The target is a MarR family DNA-binding transcriptional regulator from Paenibacillus: MPFYDLDASFGFLLGKAYRRMSQLLLLRFKPYNITPEQWTILCRLQGNDGISQKELAARADKDPPTTTRILDVLERKGYVRREMNAEDRRSFCVYSTPLGKELAEKLVPIEIQALQDAAGDIPYAQLELLKQLLLQIGRTAEQLHDSQVQDK

The starting design is a 67-residue minibinder: GGSGSDEEAEKEFLKRLTEQFAVEMLETLERALKAAKARGDDETAAQTEKQQRQVMRNFDRDMKKLS

The two are predicted to dock like this:
């Protein structure tokens, strides 16, 4: 009897597509010496100067330790700065520098081109539906996780 | 019958999805274009304009298939 076919599992396929897109973006971002996860943090910060590191981590869908490590790198490269929160001296408010804002803006069309290249001739209606399905699956998985944790 | 009405409703739904995807991308590219021009980045501006034309071609292709 054949064992379970991972290539038919949409869960495995989601992870594979993510990893392959991340590899492509890493290659396309190479001239700017920035990784896709670093760019995600910088991108989420745009328009949100002054938010806490905790709020930024949530908006980027990343855990706080990972976010801190990324912010350390971005600050060292001159793309962000942090200021101690006057109301909570153990937290920092995060700001984009002018150089960080310029980089974030420059990388947007590069990401869009990579996505369009990978999408090839897939009709736009199917890409839009894919986005909606991914959002739905993510919401349901989060709700189920939260429900099962609280049933303890 | 029901088949023709259902097919027309499905085409309209697909047209809306096509428009939604294209509009979001074009608005994003327009902001990127304005930012590139404001900082004098002619290479990024030219690349972004090329992307806008590609999006319009793909949109037109998809809408013709749904006609």
């Amino acid at each position: 009897m054949p064992f379970y076919d991972l290539d038919a599992s949409f869960g495995f396929l989601l992870g594979k597509a993510y990893r392959r897109m991340s590899q492509l973006l890493l290659l396309r971002f190479k001239p700017y010496n920035i990784t896709p996860e670093q760019w995600t943090i910088l991108c989420r910060l745009q328009g949100n100067d002054g938010i806490s590191q905790k709020e930024l981590a949530a908006r980027a869908d990343k855990d706080p330790p990972t976010t801190t490590r990324i912010l350390d790198v971005l600050e060292r490269k001159g793309y962000v700065r942090r200021e101690m929160n006057a109301e909570d001296r153990r937290s920092f408010c995060v700001y984009s520098t002018p150089l960080g804002k310029e980089l974030a803006e420059k990388l947007v069309p590069i990401e869009i081109q990579a996505l369009q290249d990978a999408a090839g001739d897939i009709p736009y209606a199917q890409l839009e539906l894919l986005k909606q399905l991914l959002l739905q699956i993510g919401r349901t998985a989060e709700q189920l996780h939260d429900s099962q944790v609280q049933d303890k | 019958g029901g088949s023709g009405s259902d097919e027309e409703a499905e085409k309209e739904f697909l047209k809306r999805l096509t428009e939604q995807f294209a509009v979001e991308m074009l608005e994003t590219l327009e902001r990127a274009l304005k930012a590139a021009k404001a900082r004098g980045d002619d290479e990024t501006a030219a690349q972004t304009e090329k992307q806008q034309r590609q999006v319009m071609r793909n949109f037109d292709r998809d809408m013709k298939k749904l006609s």

The site comprises two helical stretches of the target and the loop between them, with Pro109, Ile112 and Tyr124 offering nonpolar surface amid charged side chains. Two binder helices lie against it. Throughout, residues numbered above 100 are the target's and the rest are the binder's. Nothing here is measured: structures and outcomes alike are computed predictions. Each step mutates the best design so far, called the parent sequence.

## Step 1: F21L

Phe21, in the binder's first helix, rests against target Tyr124, Leu127, Glu128 and Lys131. With leucine, predicted binding shows essentially no change from the parent sequence. Leu21 keeps only Tyr124 and Leu127, which may be the contacts that matter most here. Phe21 stays.

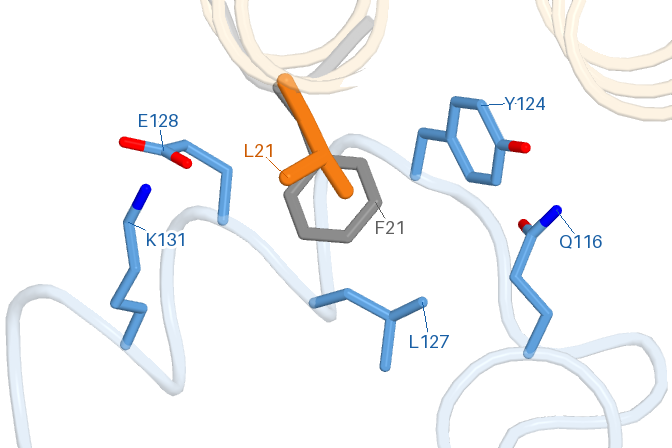
F21L, with the old side chain gray, the new one orange, and target Gln116, Tyr124, Leu127, Glu128 and Lys131 blue. The close-ups each come from a single predicted structure, whose polar contacts are dashed; the discussion ignores those that don't recur across predictions.

## Step 2: T44E

Thr44, in the second helix, grazes target Lys106 and Pro109. Predicted affinity for the variant goes down sharply, and the mutation is dropped. No reliable bound arrangement emerges; perhaps a longer, charged side chain cannot fit beside Pro109.

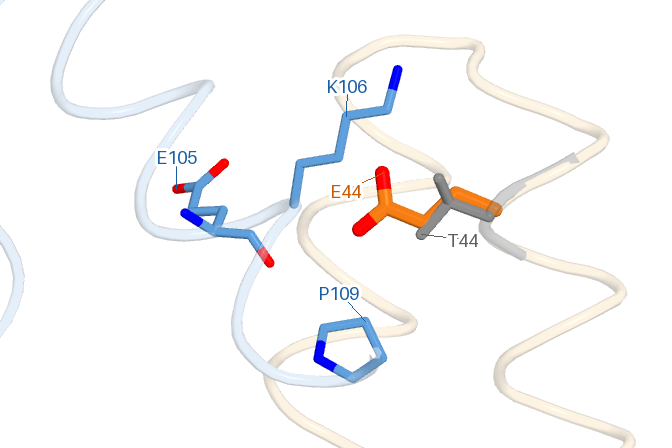
T44E laid onto the parent's pose, near target Glu105, Lys106 and Pro109.

## Step 3: F59M

Phe59, late in the second helix, brushes target Tyr124. The modelled interface with methionine is better than that of the parent sequence, so F59M is carried forward. Met59 touches Tyr124 just as lightly, and binder Gln51 loses its hydrogen bond to Gln113, so the contacts do not explain the gain.

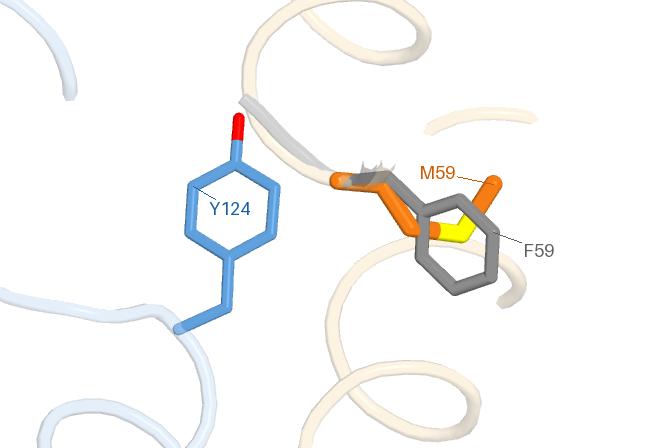
F59M beside target Tyr124.

## Step 4: F21W

Phe21, still against target Tyr124, Leu127, Glu128 and Lys131, becomes tryptophan. The prediction is a wash, and the parent sequence stands. Trp21 keeps the same partners, while binder Met25 loses Gln116 and Tyr124, possibly displaced by the larger ring.

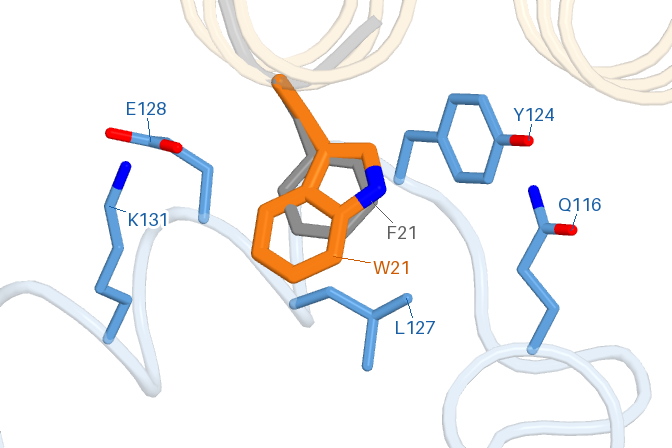
F21W among target Gln116, Tyr124, Leu127, Glu128 and Lys131.

## Step 5: V55P and R61H

In the second helix, Val55 leans on target Tyr124, and Arg61 only just reaches Asp121 in this parent. The pair confers greatly diminished predicted binding and is discarded. The binder has no dependable placement. Proline, lacking the backbone NH a helix needs, is the likelier culprit, but neither mutation is tested alone.

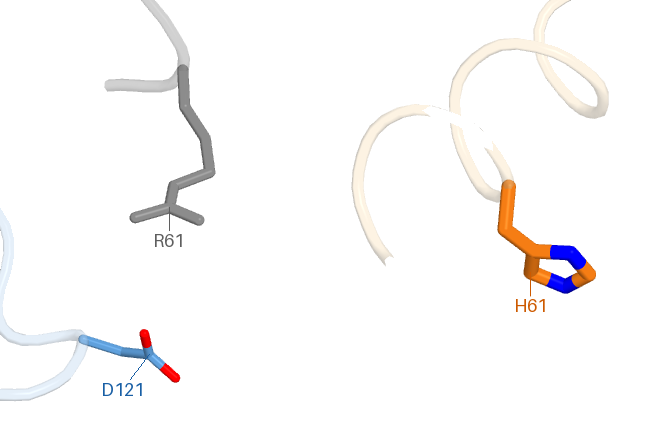
R61H laid onto the parent's pose, near target Asp121.

## Step 6: Q20R and F21W

In the first helix, Gln20 hydrogen-bonds to target Glu128, and Phe21 meets Tyr124, Leu127, Glu128 and Lys131. Relative to the parent sequence, predicted binding improves, and both mutations are kept. Arg20 forms a salt bridge with Glu128, and Trp21 additionally reaches Leu115. Since F21W alone is neutral, the gain probably comes from the new charge pair, by itself or together with tryptophan.

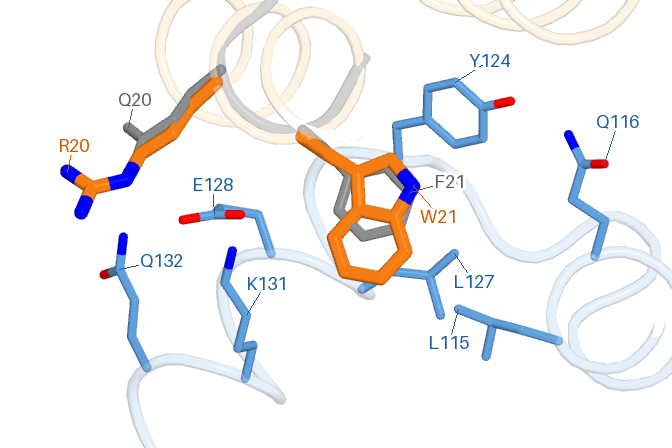
Q20R and F21W, with target residues including Leu115, Tyr124 and Glu128.

## Step 7: M59F

Met59, in light contact with target Tyr124, reverts to phenylalanine. The computed result is about level with the parent sequence, so Met59 stays. Phe59 also skims Tyr124, while binder Glu24 loses its salt bridge to Lys131. Methionine's earlier advantage may depend on the surrounding sequence.

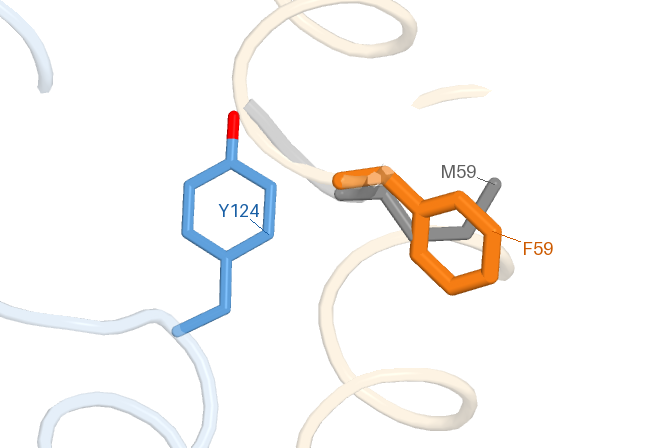
M59F beside target Tyr124.

## Step 8: S3G and Q52M

Neither Ser3 in the first helix nor Gln52 in the second touches the target consistently. Predicted affinity stays about the same, and neither mutation is kept. The replacements make no lasting contact either, which probably explains the indifference.

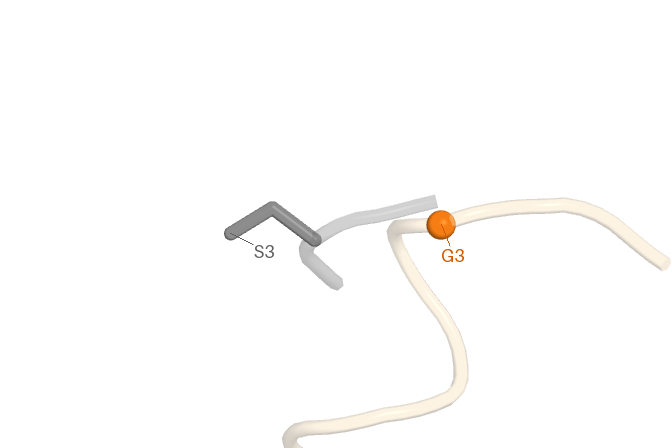
S3G, with no target residue near enough to draw.

## Step 9: W21D

Trp21 sits among target Leu115, Tyr124, Leu127, Glu128 and Lys131. With aspartate, the modelled interface is far worse than the parent's, so Trp21 remains. No convincing complex forms. Unlike leucine or the aromatics, aspartate would bring a negative charge to nonpolar surface beside Glu128, a likely reason for the loss.

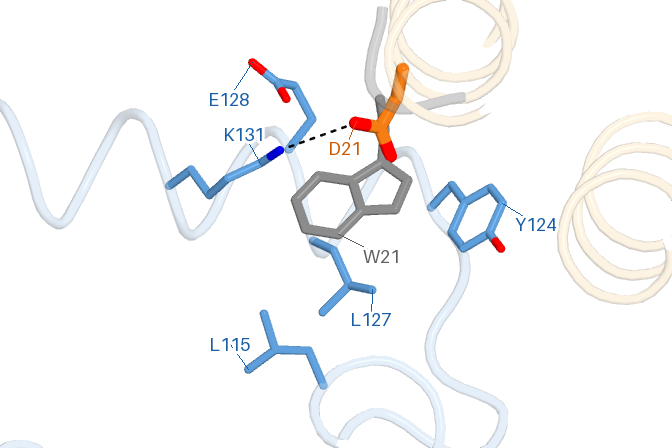
W21D among target Leu115, Tyr124, Leu127, Glu128 and Lys131.

## Step 10: R20Y and L29Y

Arg20 pairs with target Glu128, and Leu29, farther along the first helix, lies against Ile112. The prediction is a large impairment, and both mutations are dropped. Tyr20 touches Glu128 without a salt bridge. Tyr29 adds Pro109, while binder Gln51 loses its packing and hydrogen bond there. Lost charge pairing, crowding or both could be responsible.

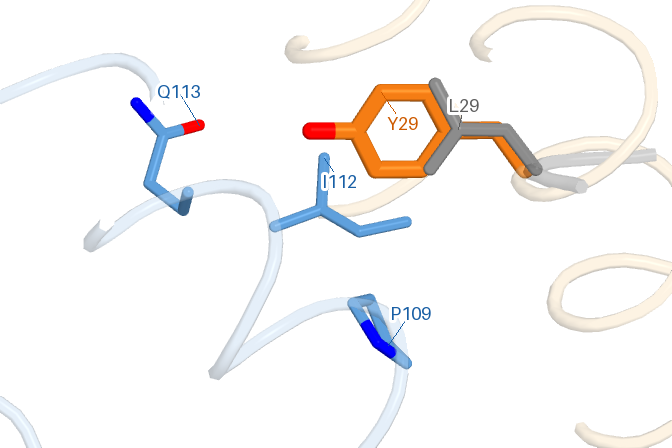
L29Y near target Pro109, Ile112 and Gln113.

## Step 11: M25N

Met25, in the first helix, contacts target Gln116. Judged against the parent sequence, asparagine confers no clear change in predicted binding and is not adopted. Asn25 only grazes Ile112, while binder Leu29 gains Pro109, suggesting that methionine's contact is dispensable or compensated.

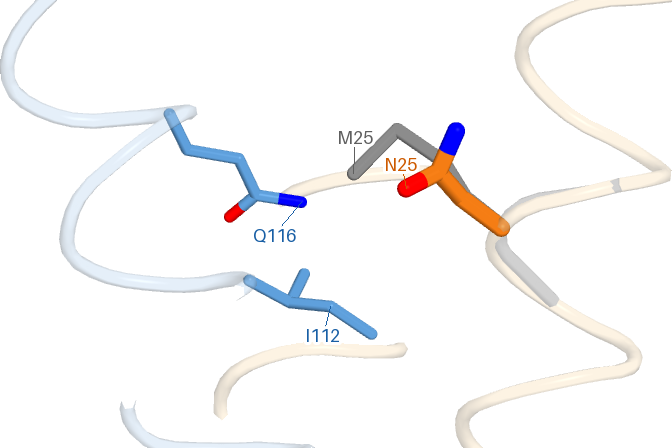
M25N near target Ile112 and Gln116.

## Step 12: L17Q and D62I

Leu17, in the first helix, covers target Ala125 and Glu128. Asp62, in the second, touches Pro123 and hydrogen-bonds to the Tyr124 backbone. Predicted binding deteriorates severely, and the parent sequence stands. The variant cannot be placed with confidence. Glutamine makes a greasy contact polar, and isoleucine's side chain cannot hydrogen-bond; either might account for the loss.

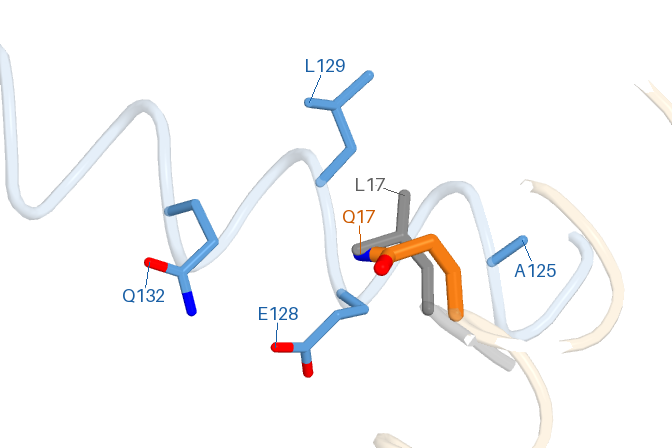
L17Q near target Ala125, Glu128, Leu129 and Gln132.

## Step 13: L17V and E24Q

Leu17 contacts target Ala125 and Glu128, while Glu24, on the same helix, pairs with Lys131 near the like charge of Glu128. The variant is a predicted regression and is set aside. Val17 keeps both partners, but binder Leu14 loses Ala125, and Gln24 scarcely reaches Lys131. Looser packing or the missing salt bridge may be the cause.

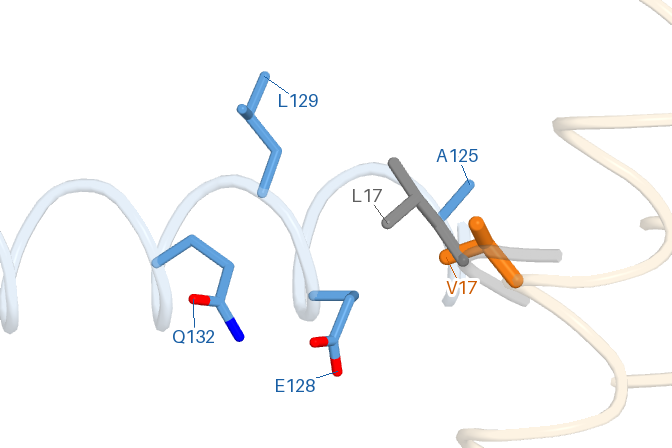
L17V near target Ala125, Glu128, Leu129 and Gln132.

## Step 14: T28K and Q51I

Thr28, in the first helix, touches target Ile112. Gln51, in the second, lies against Pro109 and Gln113 and hydrogen-bonds to the Pro109 backbone. Predicted affinity goes up, and both mutations join the parent sequence.

Lys28 still meets Ile112, and Ile51 keeps glutamine's packing without the hydrogen bond. Elsewhere on the binder, Leu29 gains Pro109, Ala32 shifts from Pro109 to Val108, and Gln54 hydrogen-bonds to Gln113. Isoleucine and lysine's hydrocarbon stem may suit this nonpolar patch, though their contributions cannot be separated.

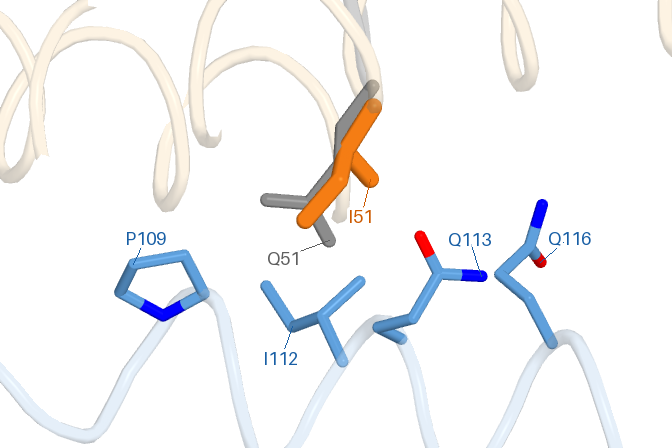
Q51I near target Pro109, Ile112, Gln113 and Gln116.

## Step 15: T48S and I51P

In the second helix, Thr48 brushes target Pro109, and Ile51 rests on Pro109 and Gln113. The modelled interface is worse than the parent's, so neither mutation is kept. Ser48 still brushes Pro109, while Pro51 trades the packing for a backbone hydrogen bond to Gln116. Some neighbors gain contacts, but Trp21 loses Leu115, Val55 loses Tyr124, and Asp41's salt bridge to Lys106 breaks. Such widespread shifts suggest that proline distorts the helix, although T48S may contribute.

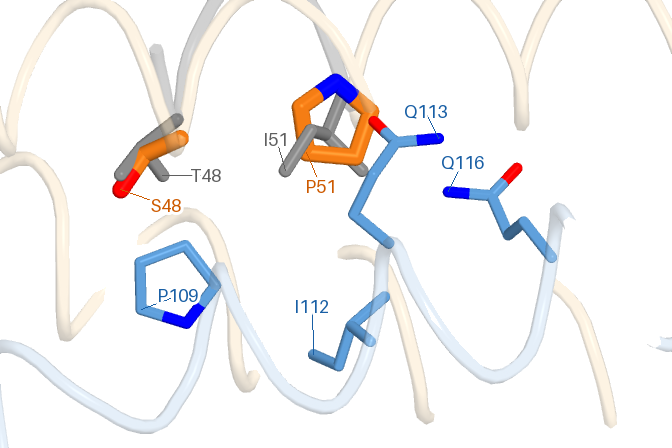
T48S and I51P near target Pro109, Ile112, Gln113 and Gln116.

## Step 16: W21F

Trp21, touching target Leu115, Tyr124, Leu127, Glu128 and Lys131, returns to phenylalanine. This is predicted to be a wash, so Trp21 stays. Phe21 gives up Leu115, but binder Met25 gains Tyr124, and Ala32 and Thr48 settle against Pro109, which may compensate.

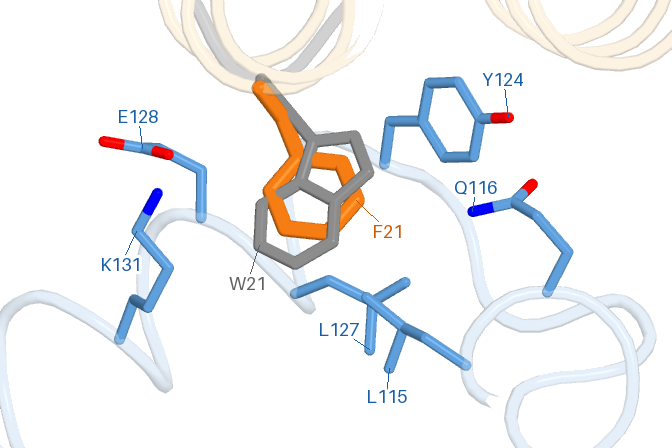
W21F among target Leu115, Gln116, Tyr124, Leu127, Glu128 and Lys131.

## Step 17: E24Q

Glu24 lies between attraction to target Lys131 and repulsion from Glu128. Glutamine confers no appreciable change in predicted binding, and Glu24 remains. Gln24 hydrogen-bonds to Lys131, while Arg20's salt bridge to Glu128 disappears; relief of repulsion may offset the lost charge pairs. This points to L17V as the liability in step 13, though the parent sequence has since changed.

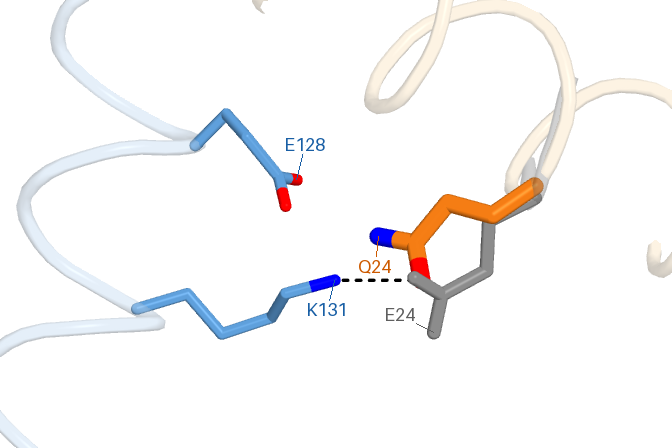
E24Q beside target Glu128 and Lys131.

## Step 18: R61N

Arg61, near the end of the second helix, forms a salt bridge with Asp121 in the target's loop. Predicted binding persists almost unchanged, and the parent sequence is retained. Asn61 makes no stable contact, suggesting that the bridge contributes little, as is common for charge pairs exposed to water.

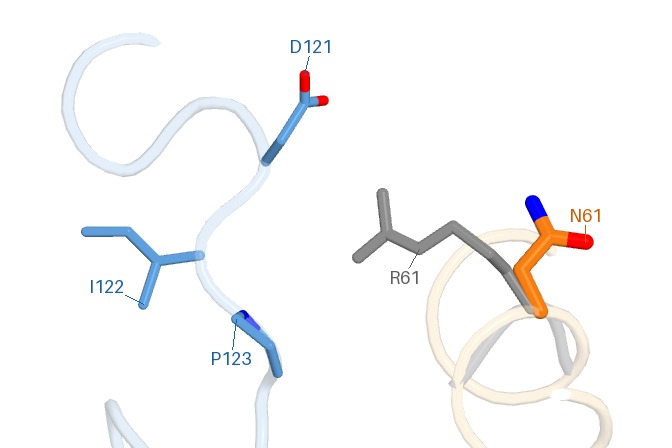
R61N near target Asp121, Ile122 and Pro123.

## The resulting design

The best design overall carries Q20R, F21W, T28K, Q51I and F59M: GGSGSDEEAEKEFLKRLTERWAVEMLEKLERALKAAKARGDDETAAQTEKIQRQVMRNMDRDMKKLS

It is predicted to bind far better than the starting design, and its interface is modelled with confidence.

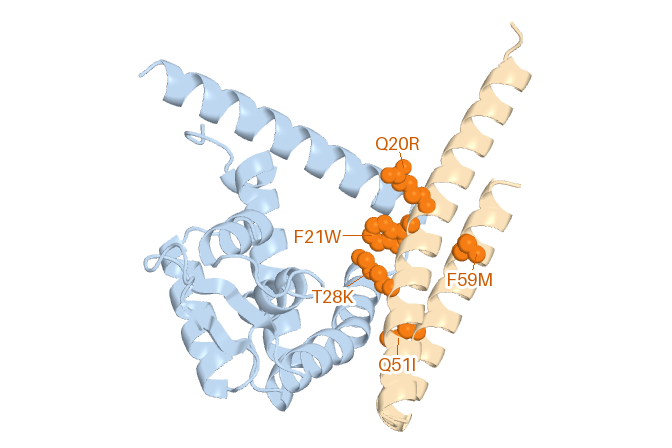
The final complex, with the target pale blue, the binder pale orange, and side chains that differ from the start as orange spheres.

## What this target wants

The predictions favor a hydrophobic side chain at binder position 21, against target Tyr124 and Leu127. Leucine, phenylalanine and tryptophan all serve, whereas aspartate does not. Nearby, they favor arginine at 20 opposite Glu128, at least alongside Trp21, and probably leucine at 17 over Ala125. Around Pro109 and Ile112, they favor Lys28 and Ile51 as a pair.

Leu29 on Ile112, Val55 on Tyr124 and Asp62 on the Tyr124 backbone look worth preserving, although each is changed only alongside another mutation. Positions 24, 25 and 61 tolerate the neutral polar replacements tried, so a visible contact need not be an important one.

The predictions argue against acidic residues at 21 or 44, tyrosines at 20 and 29 together, and, on the evidence of paired mutations, proline within the second helix.